Client: A leucine on a target helix meets two phenylalanines and an asparagine from my nanobody. The target is a bacterial SUI1 domain-containing protein.

Target sequence: MANSSKNSKLVYSTRSGDERKQPDIPMGRRSSLPPQQQNLKVMRDKKGRGGKTVTSVSGFALTEADLTELSKTLKALCGAGGTVKQEEGQQIIEVQGDHRDKIAEKLKALGYKVKLAGG

Starting nanobody: QVQLVESGGGLVQAGGSLRLSCAASGRTSSLFMMGWYRQAPGKQRELVAAINIFGGAHYGDFVKGRFTISRGNAKNTVYLQMNSLSVEDTAVYYCAAISKRHLLVNSYSAESIDYWGQGTQVTVSS

Structure prediction before any mutation:
């Protein structure tokens, strides 16, 4: 079996029109990239969620099914509520509460590259 | 009720390569991880490689980059490409799977495994 990502190279290679028509981060992907090819940012935001801290994760390159499954995993890990949203073509998972370090550790264990942000 | 069936074992000369396959059937949507463990005579089962439903792979320390685990398009088949084999790799290789009920566990110990295949022999001659 070829170790290259067969067919992933062809999924969203587009030259149709303006080079800005396709988002830089895939939305609704046909296949997820391997975790080691995804550079995730885990961010603590203390500023504005009704005075509550949230932890957000961005940088995914996942199908909607995989993103949903990962969201469920992170919410279960933290015992907390959360949402999945998209901002300018970026997939974001938000989990209520300050779980930045716990979430980062789990994502690293799942194989993702992770950096921390926020304060 | 998941069944795991291994194939691809056999005899190979040292320095050679072998590719193992494992097909899962039954309630495969319940699986979180599939992987390979091995057991040489008189030894405990040890992790060779595992891949989770998100595509993250983990390898035993002895692998040292020689083996690669991958998952088929349908996500119910896993493969183990074994290169640069040595006599120390001789063992029975077992396909293994963990259900989603263990998604909160970061352990790859044999005690965490929910399903085992029957094993396939790999013999490396010097």
């Amino acid at each position: 079996m070829a170790n290259s990502s067969k067919n992933s190279k062809l999924v969203y290679s587009t030259r149709s029109g303006d080079e800005r028509k396709q988002p830089d981060i895939p939305m609704g992907r046909r296949s997820s990239l391997p975790p080691q090819q995804q550079n995730l940012k885990v961010m603590r935001d203390k500023k504005g969620r009704g005075g509550k801290t949230v932890t957000s994760v961005s940088g995914f390159a996942l199908t909607e099914a995989d993103l949903t499954e990962l969201s469920k995993t992170l919410k279960a890990l933290c015992g907390a509520g959360g949402t999945v949203k998209q901002e300018e073509g970026q997939q974001i998972i938000e989990v209520q509460g300050d779980h930045r370090d716990k979430i980062a550790e789990k994502l690293k264990a799942l194989g993702y590259k992770v950096k921390l942000a926020g304060g | 009720q998941v069944q795991l069936v291994e194939s691809g074992g056999g005899l190979v000369q040292a320095g050679g390569s072998l590719r193992l396959s494992c097909a899962a059937s039954g309630r495969t949507s319940s699986l979180f991880m599939m992987g390979w463990y091995r057991q040489a005579p008189g030894k405990q089962r040890e992790l060779v490689a595992a891949i989770n439903i998100f595509g993250g792979a983990h390898y035993g320390d002895f692998v040292k980059g020689r083996f690669t685990i991958s998952r088929g398009n349908a996500k119910n088949t896993v493969y183990l490409q074994m290169n640069s084999l040595s006599v120390e790799d001789t063992a029975v290789y077992y396909c293994a799977a963990i259900s989603k009920r263990h998604l909160l566990v970061n352990s790859y110990s044999a005690e965490s495994i929910d399903y085992w295949g029957q094993g396939t022999q790999v013999t490396v001659s010097s």

Consultant: That leucine is L110. Binder F32 and F54 rest against it, and binder N52 hydrogen-bonds to its backbone. Numbering runs sequentially along each chain, without an antibody scheme. Structures and outcomes here are computed rather than measured, with each mutation judged by how a prediction model scores the interface.

Client: Call the best design at each step the template. What do L31I and M33Q do?

Consultant: The variant ranks higher than the start and becomes the template. Neither CDR1 position has a steady target contact before or after, so the contacts don't explain the gain.

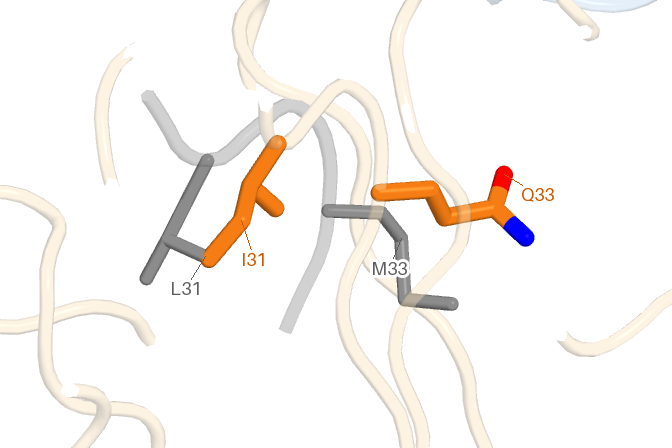
L31I and M33Q, with no target residue near enough to draw; close-ups show old side chains in gray, new ones in orange and target residues in blue. Only one of the repeated predictions is pictured each time, with dashes for its possible hydrogen bonds; some don't hold up in repeat predictions, and the text doesn't count them.

Client: And L103A with V105G, in CDR3?

Consultant: They are expected to enhance affinity, and both carry forward. Position 103 gives up packing against target T73 but keeps its backbone hydrogen bond to target K106. Binder V105 only grazes that lysine, whereas G105 makes a backbone hydrogen bond to it. Smaller residues may let the loop settle closer, though neither mutation can be credited alone.

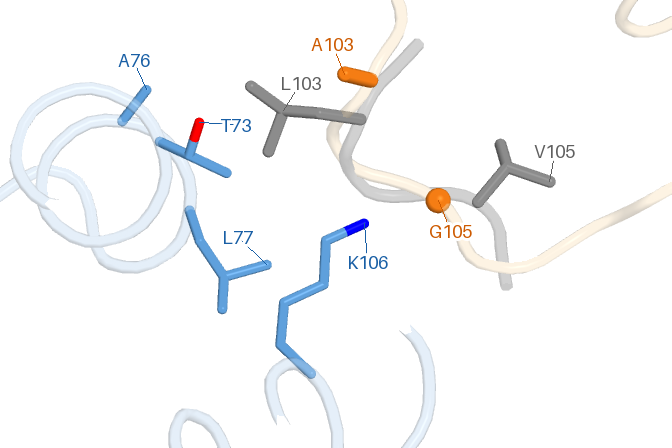
L103A and V105G with target T73, A76, L77 and K106.

Client: What about N52V and G56Y, in CDR2?

Consultant: This variant ranks far below the template, with no reliable pose. Valine's side chain cannot make N52's hydrogen bond to target L110, and tyrosine may crowd the spot where G56 skims target P35, L110 and G111.

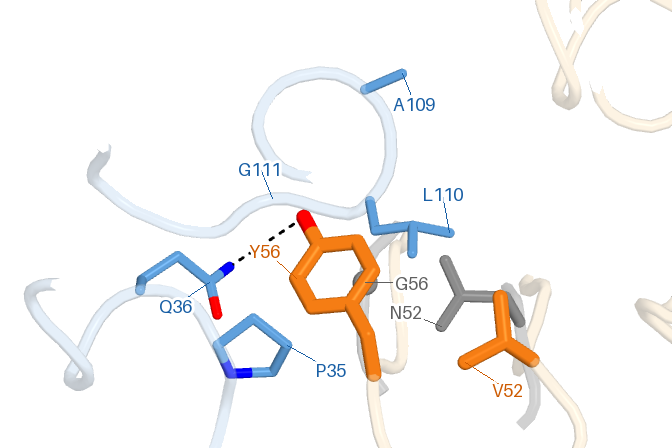
N52V and G56Y with target P35, L110 and G111.

Client: Suppose N52I comes with F54S?

Consultant: That is expected to hurt badly, and the binder's placement becomes uncertain. Isoleucine lacks the amide that bonds to target L110, while serine removes the ring lying against target E69, L70 and L110. Either loss could be responsible.

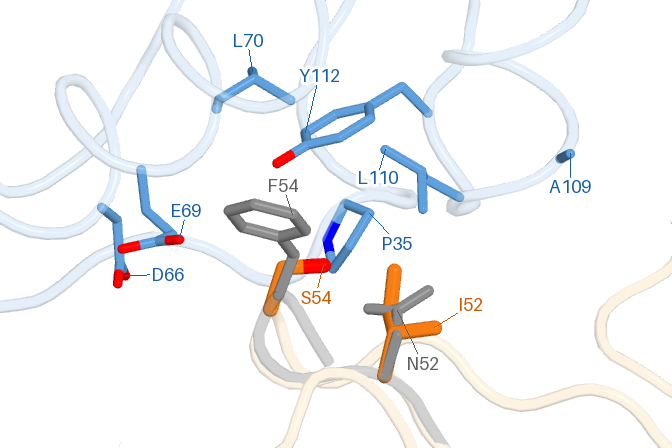
N52I and F54S laid onto the template's pose, with target E69, L70 and L110.

Client: How do A57I, H58K, S107L and I113Y fare?

Consultant: They are superior by the score, and all four join the template. Only position 107 reaches the target, where leucine, unlike serine, brushes K106, A109 and L110. Elsewhere, binder F54 gains packing against target D66, and binder Y108 hydrogen-bonds to the backbone of target A109. Binder N106 loses its hydrogen bond to target K106 and its packing against A109. The benefit may come from this rearrangement, but no single mutation is isolated.

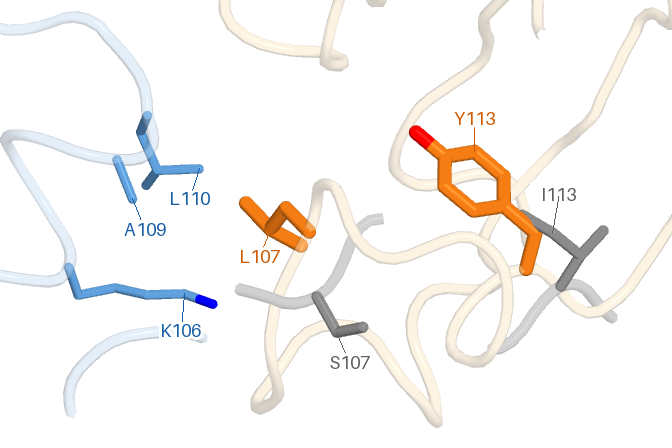
S107L and I113Y with target K106, A109 and L110.

Client: What happens with L104Y and L107V?

Consultant: Affinity is expected to fall sharply, and no dependable pose emerges. In the template, CDR3's L104 nestles against target A76 and L77, a hydrophobic patch that may not accommodate a larger, polar-tipped ring. Valine also shortens the reach of position 107.

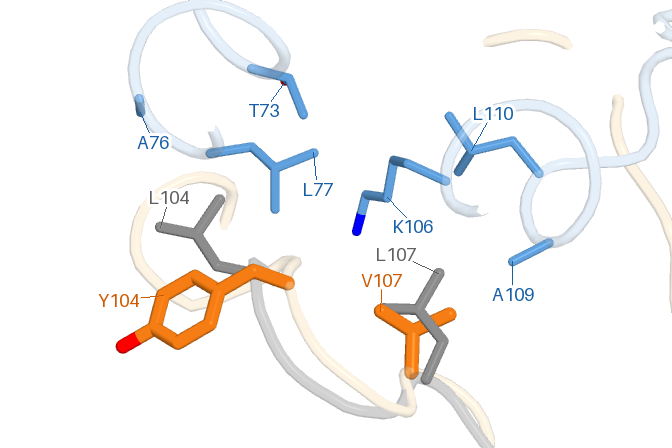
L104Y and L107V with target A76, L77, A109 and L110.

Client: And G55R, K100E, L107V and Y108L together?

Consultant: They rank much lower, and the pose shifts. K100E replaces a CDR3 salt bridge to target E69 with neighboring negative charges, a plausible penalty. Y108L loses the hydrogen bond to target A109, while R55 and V107 make only glancing contacts. Binder F32 and F54 also lose their packing against target T73 and D66, respectively.

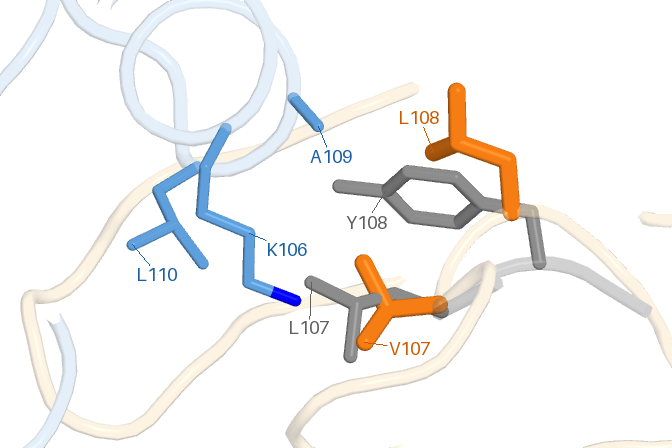
L107V and Y108L with target K106, A109 and L110.

Client: What of G56A with L104K?

Consultant: The pair is far inferior by the score and cannot be placed with confidence. Lysine would bring a charge to target A76 and L77, where leucine is a natural match. Even alanine may be too much at position 56 if the loop needs glycine's small size or flexibility.

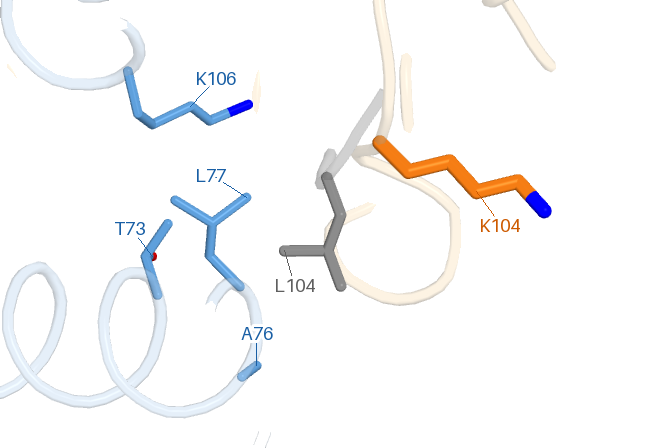
L104K laid onto the template's pose, with target T73, A76, L77 and K106.

Client: How about I53V and L107K?

Consultant: They are expected to reduce affinity greatly. The binder adopts a different pose, with K107 forming salt bridges to target D66 and E69, away from the residues L107 brushes. Position 53 leaves target E69 and only grazes P35 and L110. New salt bridges apparently need not make up for a disturbed interface.

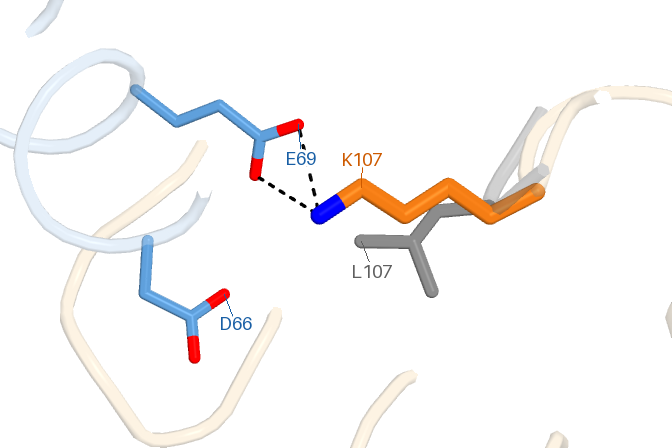
L107K with target D66 and E69, the template laid onto the new pose.

Client: Where does G56Y with A103E land?

Consultant: Far lower in the ranking, without a trustworthy pose. Glutamate might seem suited to target K106, but A103 bonds to that lysine through its backbone, so an acidic side chain need not help. Crowding at position 56 is again possible, as every variant replacing that glycine fares poorly, though always alongside another mutation.

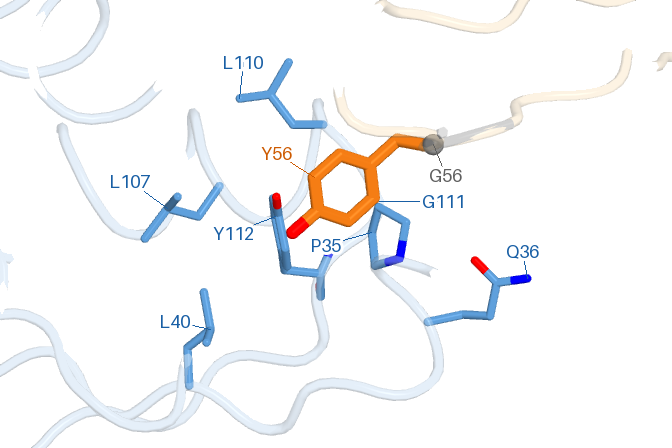
G56Y laid onto the template's pose, with target P35, L110, G111 and Y112.

Client: What do two aspartates do, N52D and G55D?

Consultant: They are expected to hurt severely, leaving the pose unresolved. Aspartate has asparagine's shape but cannot ordinarily donate a side-chain hydrogen bond, which the backbone of target L110 probably requires. G55D also adds charge near target P35.

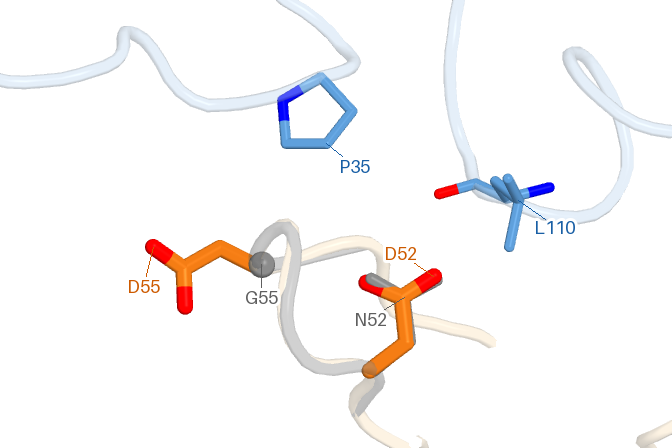
N52D and G55D laid onto the template's pose, with target P35 and L110.

Client: And N52Q, I53D, F54L and G105E?

Consultant: That variant ranks far lower too, with no convincing placement. Glutamine keeps the amide but may overshoot target L110. Aspartate would put a negative charge where I53 leans on target E69, leucine lacks F54's broad ring, and glutamate could restrict the loop near target K106. These effects cannot be separated.

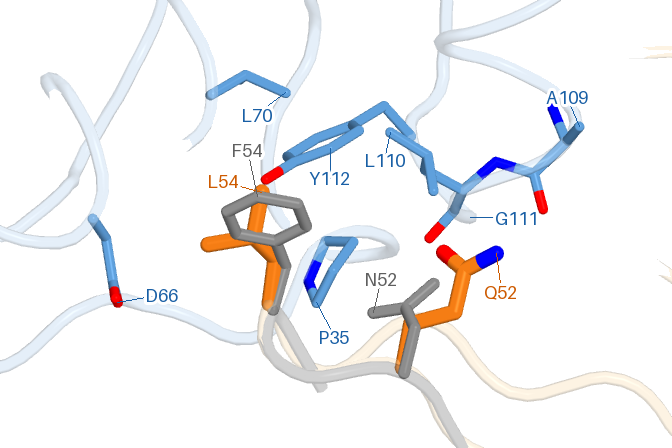
N52Q and F54L laid onto the template's pose, with target D66, L70 and L110.

Client: What about I53R, F54L, K100F and L104V?

Consultant: A large drop in affinity is predicted, and the pose is uncertain. All four alter residues that pack against the target. K100F removes the charge paired with target E69, and the smaller side chains at 54 and 104 may leave hydrophobic surface uncovered.

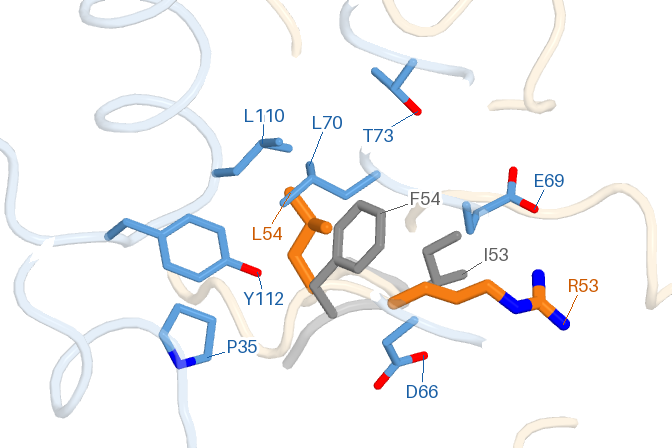
I53R and F54L laid onto the template's pose, with target D66, E69, L70 and L110.

Client: How does F32H with A103I compare?

Consultant: By the score, it is much inferior. In CDR1, F32's packing against target T73 and L110 gives way to a histidine hydrogen bond with E69, and binder F54 loses its packing against target D66. I103 keeps the backbone bond to target K106, and binder L104 and L107 even gain contacts. The lost aromatic packing may outweigh those gains.

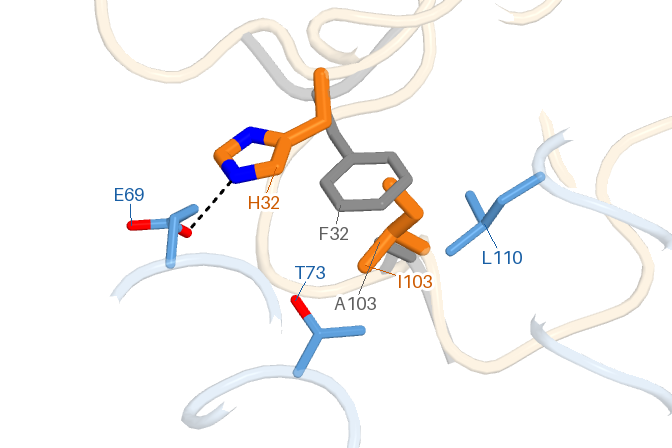
F32H and A103I with target E69, T73 and L110.

Client: And F32H with F54P?

Consultant: This is expected to hurt greatly, and the model finds no reliable pose. Both phenyl rings against target L110 disappear, and proline may also distort CDR2.

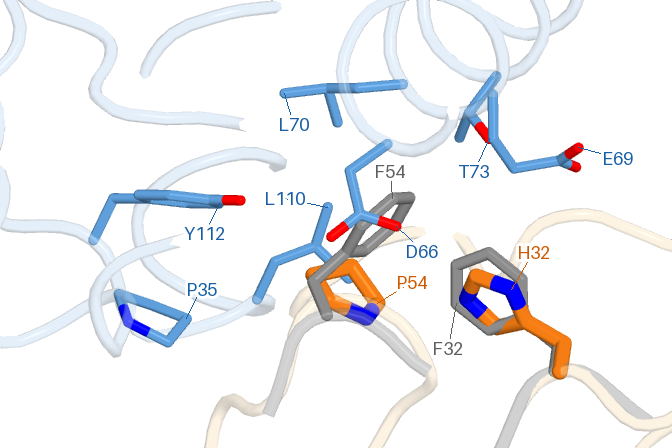
F32H and F54P laid onto the template's pose, with target L70, T73 and L110.

Client: What do I53R and G55F give?

Consultant: A variant that ranks far lower. Yet R53 keeps the packing against target E69 and adds a salt bridge, while F55 lightly touches target P35, as glycine does, and also Q36. The contacts don't explain the drop, though the loop may need glycine's flexibility at 55.

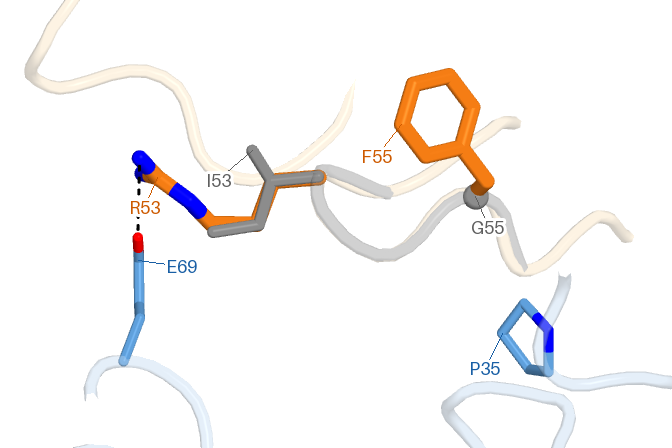
I53R and G55F with target P35 and E69.

Client: Which design is best overall?

Consultant: The template carrying L31I, M33Q, A57I, H58K, L103A, V105G, S107L and I113Y. It ranks far above the start, and its interface is predicted with confidence.

Its sequence is: QVQLVESGGGLVQAGGSLRLSCAASGRTSSIFQMGWYRQAPGKQRELVAAINIFGGIKYGDFVKGRFTISRGNAKNTVYLQMNSLSVEDTAVYYCAAISKRHALGNLYSAESYDYWGQGTQVTVSS

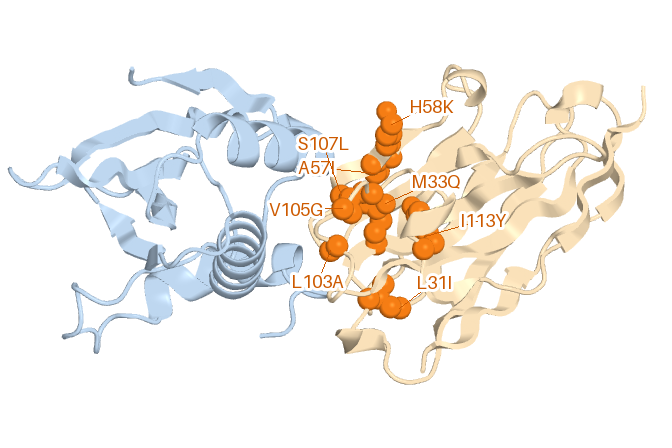
The final complex, with the target pale blue, the binder pale orange and side chains that differ from the start as orange spheres.

Client: So what does this target want from a binder?

Consultant: The predictions favor hydrophobic cover for its helices: binder F32 on target T73 and L110, F54 across D66, E69, L70 and L110, and L104 on A76 and L77. Target E69 is met by binder I53 and a positive K100. Binder N52 and Y108 supply hydrogen bonds to the target backbone at L110 and A109. Small residues are favored at binder 103 and 105, with A103's backbone bonding to target K106.

Since the mutations come in groups, individual preferences remain inferences. Still, the predictions argue against replacing either phenylalanine, N52, L104 or the glycines at 55 and 56, against putting acids beside target E69, and against trading established packing for a new polar contact.